# Fitting a minibinder to a DUF2087 protein

A tryptophan, the only one in the target's sequence, stands at one end of the binding site on this DUF2087 domain-containing protein from Micrococcaceae. From its broad ring, a hydrophobic strip runs across several helices, with charged residues along the rim. All structures and binding outcomes here are computed predictions, and none comes from an experiment.

The target: MKDPLQEPAGDWRQVFGALANEETRRYYAAQILEIDSDLRPERVAKARTNLAKAGLLDERGRVDSELFSRLLDSGARKQPRVGTDRYFDAEGRIERYPKKLDERMGMLRVVAAKVMKHGEHLAEAELTAKLGQYSDDPVLLRRYLVDYGMLLRQPDGSSYRLADGSD

The starting 80-residue minibinder: MESFEEALDEILKKLKELLERADEGNEFVAAIIKAAIAVVSEILAMKDKVTEERKEKVVKQLYKILDHLQDYLDEEEEDQ

Folding the sequences together gives this model.
Amino acid sequence: MKDPLQEPAGDWRQVFGALANEETRRYYAAQILEIDSDLRPERVAKARTNLAKAGLLDERGRVDSELFSRLLDSGARKQPRVGTDRYFDAEGRIERYPKKLDERMGMLRVVAAKVMKHGEHLAEAELTAKLGQYSDDPVLLRRYLVDYGMLLRQPDGSSYRLADGSD
Amino acid sequence: MESFEEALDEILKKLKELLERADEGNEFVAAIIKAAIAVVSEILAMKDKVTEERKEKVVKQLYKILDHLQDYLDEEEEDQ
Repeated sequence: MKDPLQEPAGDWRQVFGALANEETRRYYAAQILEIDSDLRPERVAKARTNLAKAGLLDERGRVDSELFSRLLDSGARKQPRVGTDRYFDAEGRIERYPKKLDERMGMLRVVAAKVMKHGEHLAEAELTAKLGQYSDDPVLLRRYLVDYGMLLRQPDGSSYRLADGSD
Repeated sequence: MESFEEALDEILKKLKELLERADEGNEFVAAIIKAAIAVVSEILAMKDKVTEERKEKVVKQLYKILDHLQDYLDEEEEDQ
């Protein structure tokens, strides 16, 4: 069961959209300054809802001073420093293969763990179908997984298993 | 040492300089900088309502944002 409370960090388009509204922006500035807004209660409620949806308020309803830093980190997903996550899109498909060998092997280990359990054997057609969830070219991905040592092909070529280091 | 208004004016000037750098095709960063400019402009319009304690904290927060934006753009240009 997926966690229903998991929400993505604020989307920069949502932030820009919320702050493009003059009333919402004025309310936000007033909150930063800790002064009263001149807004009627129903307008305050709407502004607060807009800010919360954009991630500009924390869970206690206060201004989130780290939002811009988090947006820069998340919006720079084209250049994040974090591990293998930067090679996958939001849907978990491979966006590109790393040029550096150690990063490529790390990414391939992640894929292997997603498609096959320890001790499991899969026929080529089953493995290729599972890899299709992660790549538009699952045959190439399967070849890489074998070539880089993440999967082992049976001598007759009919099935595959994880290379768990006991080999 | 500089007044709140002077600090906000300097911050606005720096944000506009960063925006000029970002407009060369970085839609994401340009949008963030535009949002920051709009917010600082609203803060400047409210300058006479702000306690002295809050003024100092706000200016510090805004300079941290400026530093992060500048670092981001500097790193991006080095990768070009």

The binder lays its second helix along the strip, from target Trp12 to target Leu33 and Ile35. Its third helix runs back over target Phe68 and Leu72. Every substitution is in the binder, and each round builds on the best design so far.

## The hydrophobic strip and its arginine rim

Round 1 makes Phe28Tyr + Ile43Val + Tyr72Phe, a probable impairment of predicted binding, so the starting design stays. Binder Tyr28 hydrogen-bonds to the backbone of target Leu71 and trades target Leu72 for Ala76. The shorter binder Val43 no longer reaches target Ile32, while binder Phe72 keeps the tyrosine's partners. Lost packing or the cost of burying a hydroxyl may outweigh the new bond, but the three effects cannot be separated.

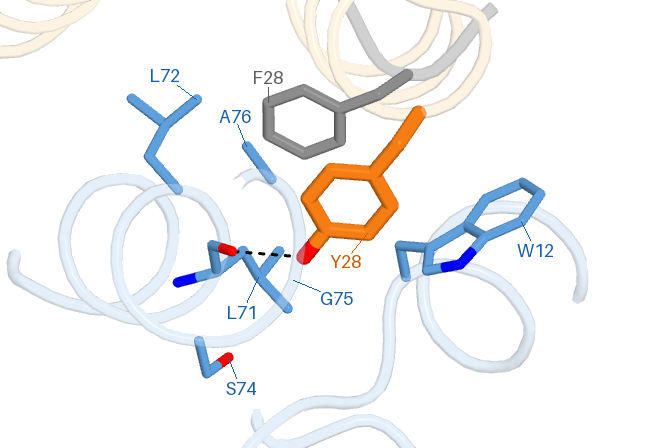
Phe28Tyr near target Trp12, Leu71 and Leu72, with the old side chain gray, the new one orange and target residues blue. Only one of the repeated predictions is pictured each time, with dashes for its possible hydrogen bonds; the discussion ignores those that don't recur across predictions.

In round 2, assuming the binder acquires Ala38Gly + Glu42Val + Arg54Val, the complex is predicted to be about as stable as before. Binder Gly38 only grazes target Arg25. The valines preserve packing but give up salt bridges, from position 42 to target Arg25 and Arg26 and from position 54 to target Glu34. These bridges may be worth little, as is common where water competes, or new contacts elsewhere may compensate. Ties are not carried forward.

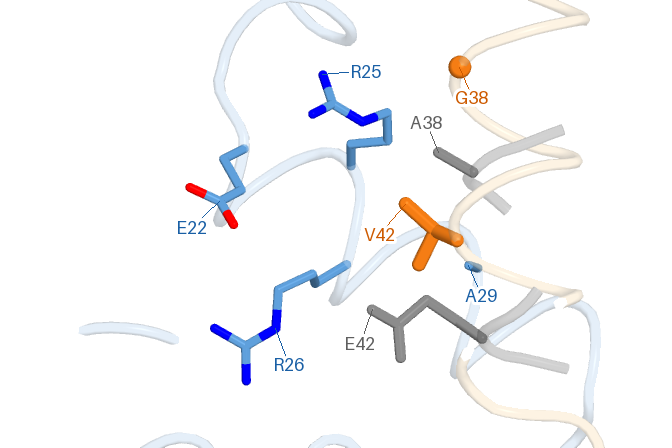
Glu42Val and Ala38Gly beside target Glu22, Arg25, Arg26 and Ala29.

Given Ala31Gly + Ile43Met + Met46Leu, the round 3 variant is expected to bind about as well as the best design so far. Binder Gly31 nearly loses touch with target Trp12 and Phe16, binder Met43 leaves target Ala29, and binder Leu46 leaves target Arg26. Fresh packing elsewhere, including binder Val50 against target Ile35, may balance the losses.

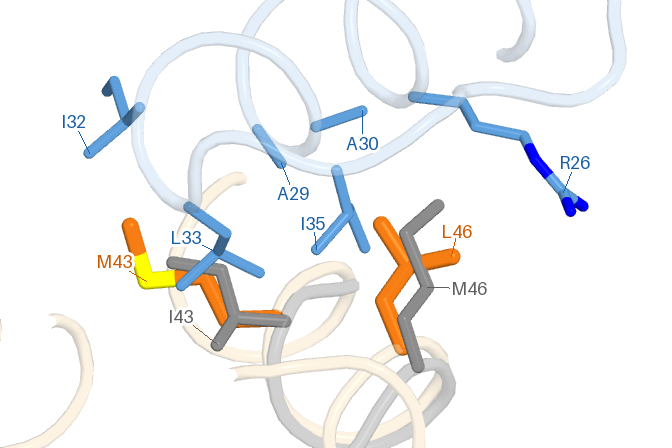
Met46Leu and Ile43Met among target Arg26, Ala29, Ile32 and Leu33.

## The aromatic pair

Round 4 tests Ala31Met, which ranks about level with the best design so far for predicted binding. Methionine meets the same target rings as alanine, Trp12 and Phe16, while binder Glu27 loses target Trp12 and binder Phe28 loses target Leu71. There appears to be room for a longer side chain, but no reward for it.

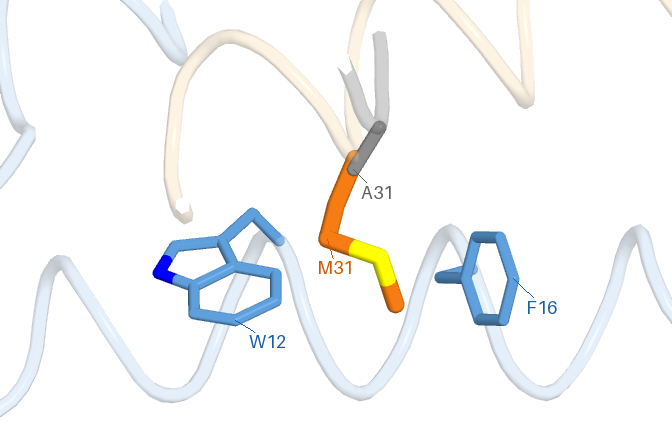
Ala31Met beside target Trp12 and Phe16.

With Glu27Thr in round 5, modelled engagement with the target likely remains steady. Glutamate, at the start of the binder's second helix, rests against target Trp12, whereas the shorter threonine hardly reaches it. That particular contact seems to contribute little.

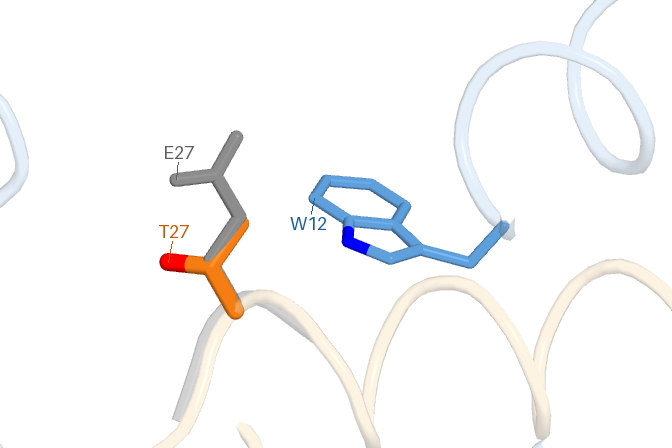
Glu27Thr near target Trp12, with the old binder laid onto the new pose.

## The central phenylalanine and the edges of the strip

For Gln61His in round 6, the computed result is weaker binding. In the binder's third helix, glutamine only brushes target Ser65, and histidine settles against target Glu66 instead. Meanwhile binder Ile43 and Val58 lose target Ile32, and binder Phe28 loses target Leu71. A contact at the edge may come at the expense of hydrophobic packing, and the glutamine stays.

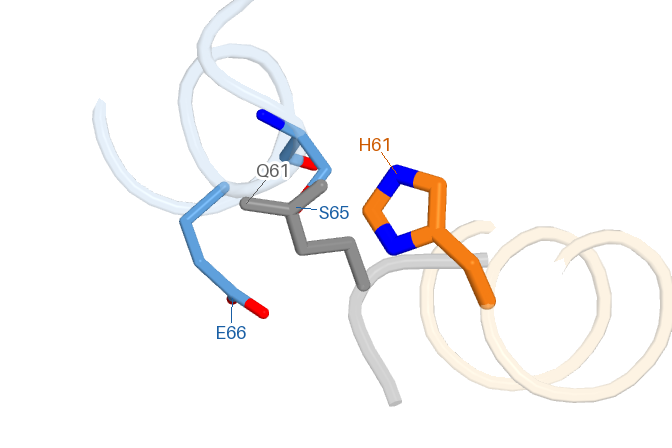
Gln61His beside target Ser65 and Glu66.

Round 7 makes Ala35Ser, a probable improvement in predicted binding, and it is carried forward. Midway along the binder's second helix, alanine touches target Leu19, whereas serine touches target Phe68. As the only substitution, serine earns the credit, but no hydrogen bond to the target accounts for it. Its slightly greater bulk may simply fit better beside the ring.

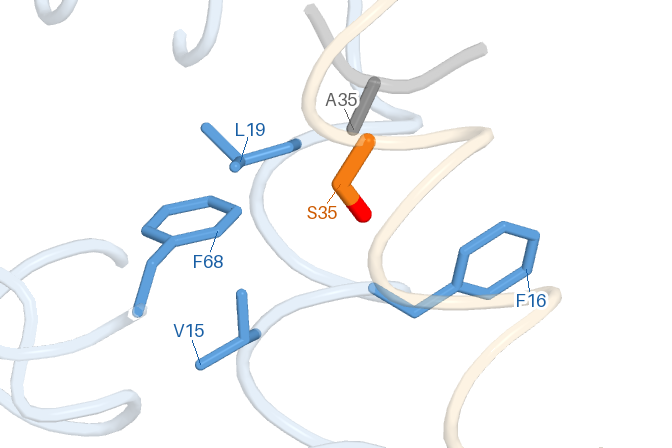
Ala35Ser among target Val15, Phe16, Leu19 and Phe68.

When the binder acquires Glu2Met + Lys14Arg + Lys49Ala in round 8, the complex is predicted to be more stable, and all three are kept. Binder positions 2, near the chain's start, and 14, in the first helix, have no lasting target contact before or after. Binder Lys49, which by now forms a salt bridge with target Asp38, gives way to an alanine that retains only the packing against target Ile35. The contacts do not explain this gain.

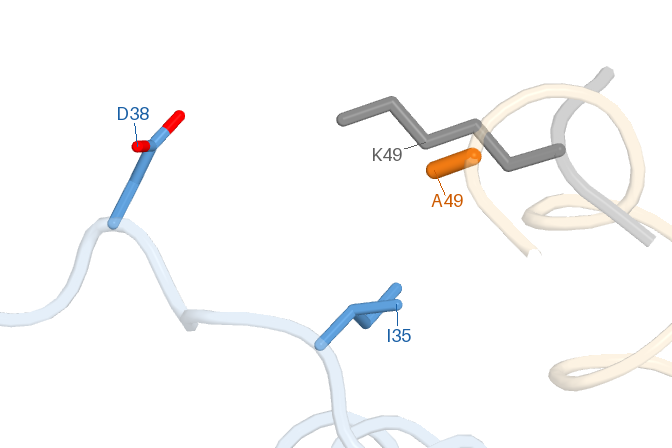
Lys49Ala beside target Ile35 and Asp38.

Given Ile32Ala, the round 9 variant is expected to fall far short of the best design so far in binding. Binder Ile32 at this stage lies against target Phe68 and Leu71. Alanine reaches neither and touches target Trp12 instead, while nearby binder residues 27, 28 and 34 also lose contacts. Cutting a branched hydrophobic side chain down to a methyl group probably leaves the core of the interface underfilled.

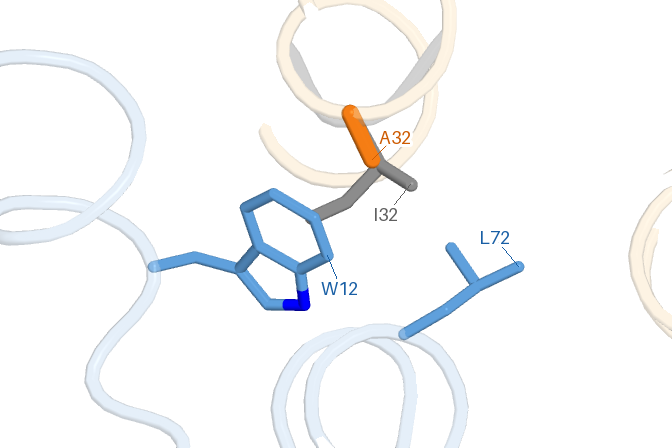
Ile32Ala near target Trp12 and Leu72, with the old binder laid onto the new pose.

## The target loop and the charged margins

Round 10 tests Met1Ser + Glu27Ile + Glu42Asp, which ranks above the best design so far for predicted binding and replaces it. Binder Glu27 has by now paired with target Arg13. Isoleucine gives up that salt bridge, keeps target Trp12, and reaches a target loop, packing against its Tyr97 and making a backbone-to-backbone hydrogen bond with its Glu95. Binder Gly25 forms a similar bond with target Tyr97, and binder Gln80 meets target Lys99.

At binder position 42, the shorter aspartate keeps the salt bridge to target Arg25, loses the one to target Arg26, and no longer sits close to the like charge of target Glu22. Binder position 1 makes no steady contact either way. Both the loop contacts and the reduced repulsion could help, though neither is tested alone.

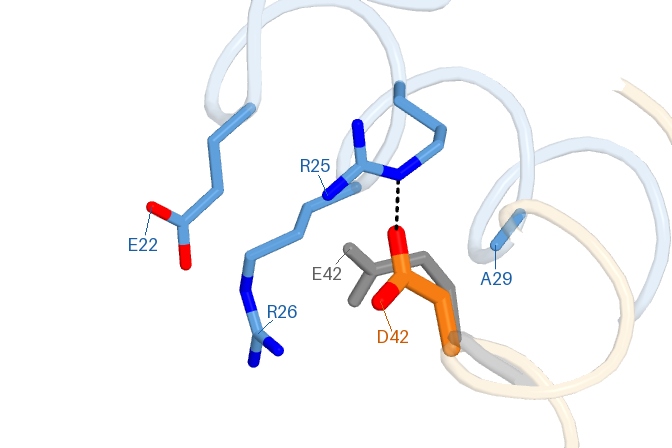
Glu42Asp among target Glu22, Arg25, Arg26 and Ala29.

With Lys64Tyr in round 11, modelled engagement likely fades. The lysine, in the binder's third helix, forms a salt bridge with target Glu66, whereas tyrosine merely skims target Ser69. Binder His68 also loses its hydrogen bond to that serine, and packing against target Gly75 and Ala76 falls away. The charge pair may help hold this helix in place, and lysine is retained.

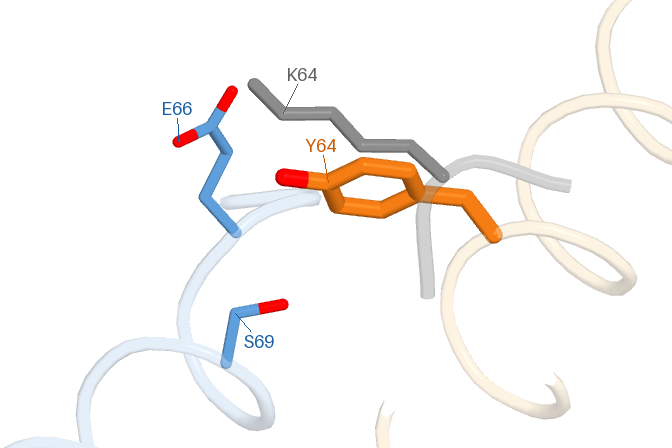
Lys64Tyr beside target Glu66 and Ser69.

For Asp23Glu in round 12, computation gives weaker binding. The aspartate, in the loop before the binder's second helix, leans on target Lys99, but glutamate finds no stable partner. The binder shifts on the target, and the backbone bond between binder Gly25 and target Tyr97 disappears. Since the charge is unchanged, side-chain length or loop geometry is the likelier cause.

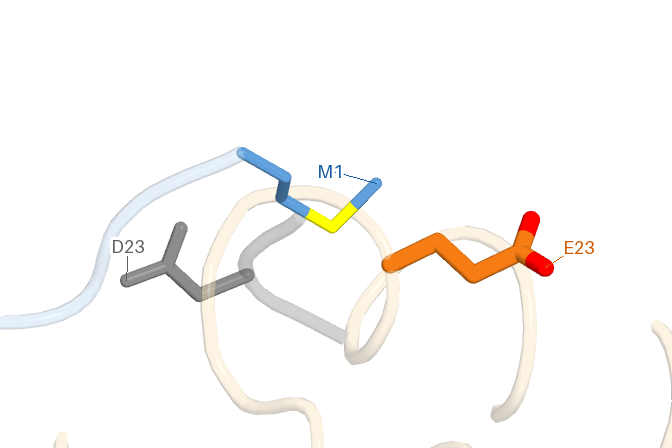
Asp23Glu with target Met1 drawn and the old binder laid onto the new pose.

Round 13 makes Asp23Tyr + Asn26Arg + Ile43Met, a probable setback for predicted binding. Binder Tyr23 loses target Lys99, and binder Arg26 puts a positive charge beside target Arg96, where asparagine had packed. Binder Met43 again misses target Ala29, and binder Ile32 loses target Phe68. Because Ile43Met also appears in the tie of round 3, suspicion falls on the loop substitutions, without proof.

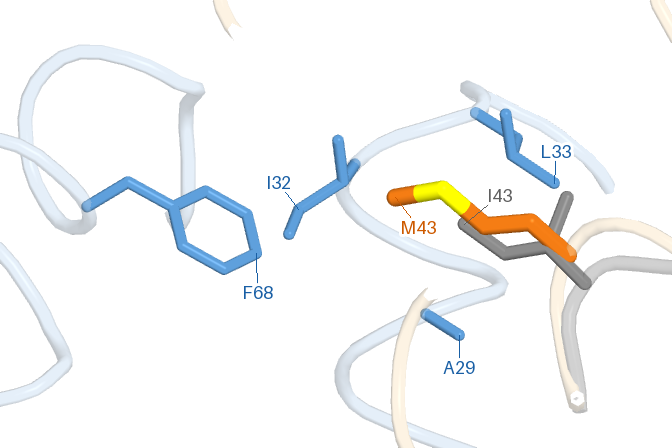
Ile43Met with target Ala29, Ile32, Leu33 and Phe68.

## The third helix and its neighbours

If the binder acquires His68Glu, as in round 14, the complex is expected to be about as stable as before. Histidine hydrogen-bonds to target Ser69 and Asp73 and touches target Leu72, while glutamate holds only the serine. The other contacts appear dispensable, but with nothing gained, histidine stays.

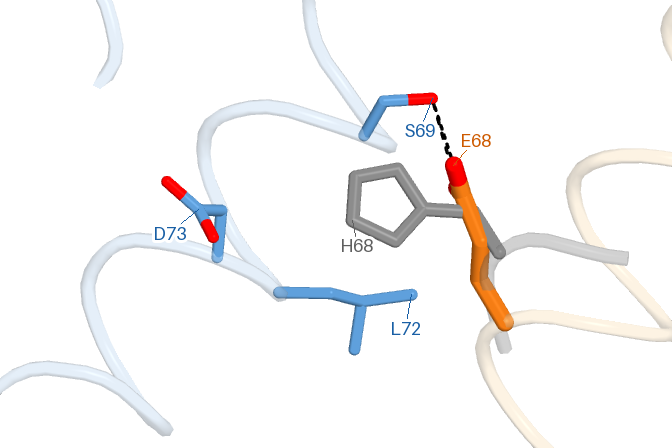
His68Glu beside target Ser69, Leu72 and Asp73.

Given Asn26Asp + Ile32Ala + His68Glu, the round 15 variant is expected to bind far more weakly than the best design so far. Binder Asp26 leaves target Arg96 for a salt bridge with target Arg77, and binder Gly25 loses its bond to target Tyr97. Binder Ala32 keeps target Phe68 but trades target Leu71 for Phe16, and binder Glu68 again holds only target Ser69. Rounds 9 and 14 point to Ile32Ala as the main cause, although the loop change may add to it.

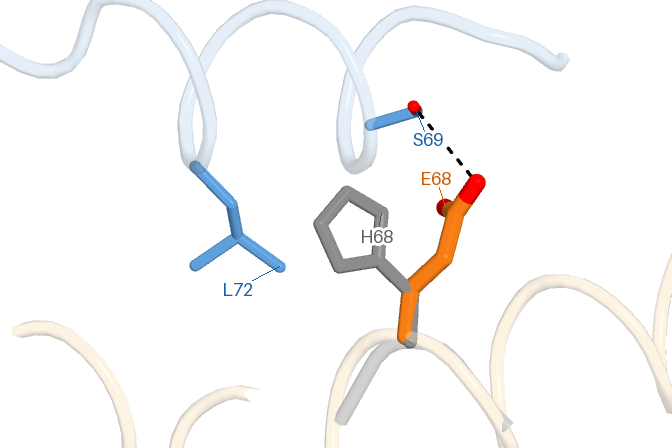
His68Glu near target Ser69 and Leu72, with the old binder laid onto the new pose.

## The whole interface

The overall best design comes from round 10 and ranks far above the start in predicted binding. It carries Met1Ser + Glu2Met + Lys14Arg + Glu27Ile + Ala35Ser + Glu42Asp + Lys49Ala.

Its sequence: SMSFEEALDEILKRLKELLERADEGNIFVAAIIKSAIAVVSDILAMKDAVTEERKEKVVKQLYKILDHLQDYLDEEEEDQ

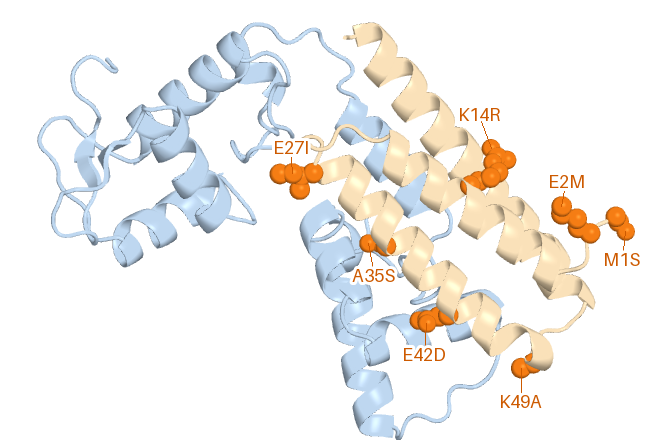
The final complex, with the target pale blue, the binder pale orange and side chains that differ from the start as orange spheres.

The predictions favor a well-filled hydrophobic core, above all a side chain with isoleucine's bulk at binder position 32, against target Phe68 and Leu71. Nearby, they prefer serine to alanine at binder position 35. Binder Phe28 covers target Trp12 and Leu72, while binder Ile43, Met46 and Val58 supply nonpolar packing around target Leu33.

At the target loop, the favored design has a short aspartate at binder position 23, a neutral asparagine at 26 and a hydrophobic isoleucine at 27, with backbone bonds to target Glu95 and Tyr97. On the rim, it pairs binder Lys64 with target Glu66 and binder Asp42 with target Arg25, though the charge at 42 may be optional. Binder positions 31 and 68 tolerate the alternatives tried.

The predictions argue against shrinking binder residue 32, enlarging residue 23, or placing histidine at 61 or tyrosine at 64. Less certainly, they also discourage a positive charge beside target Arg96.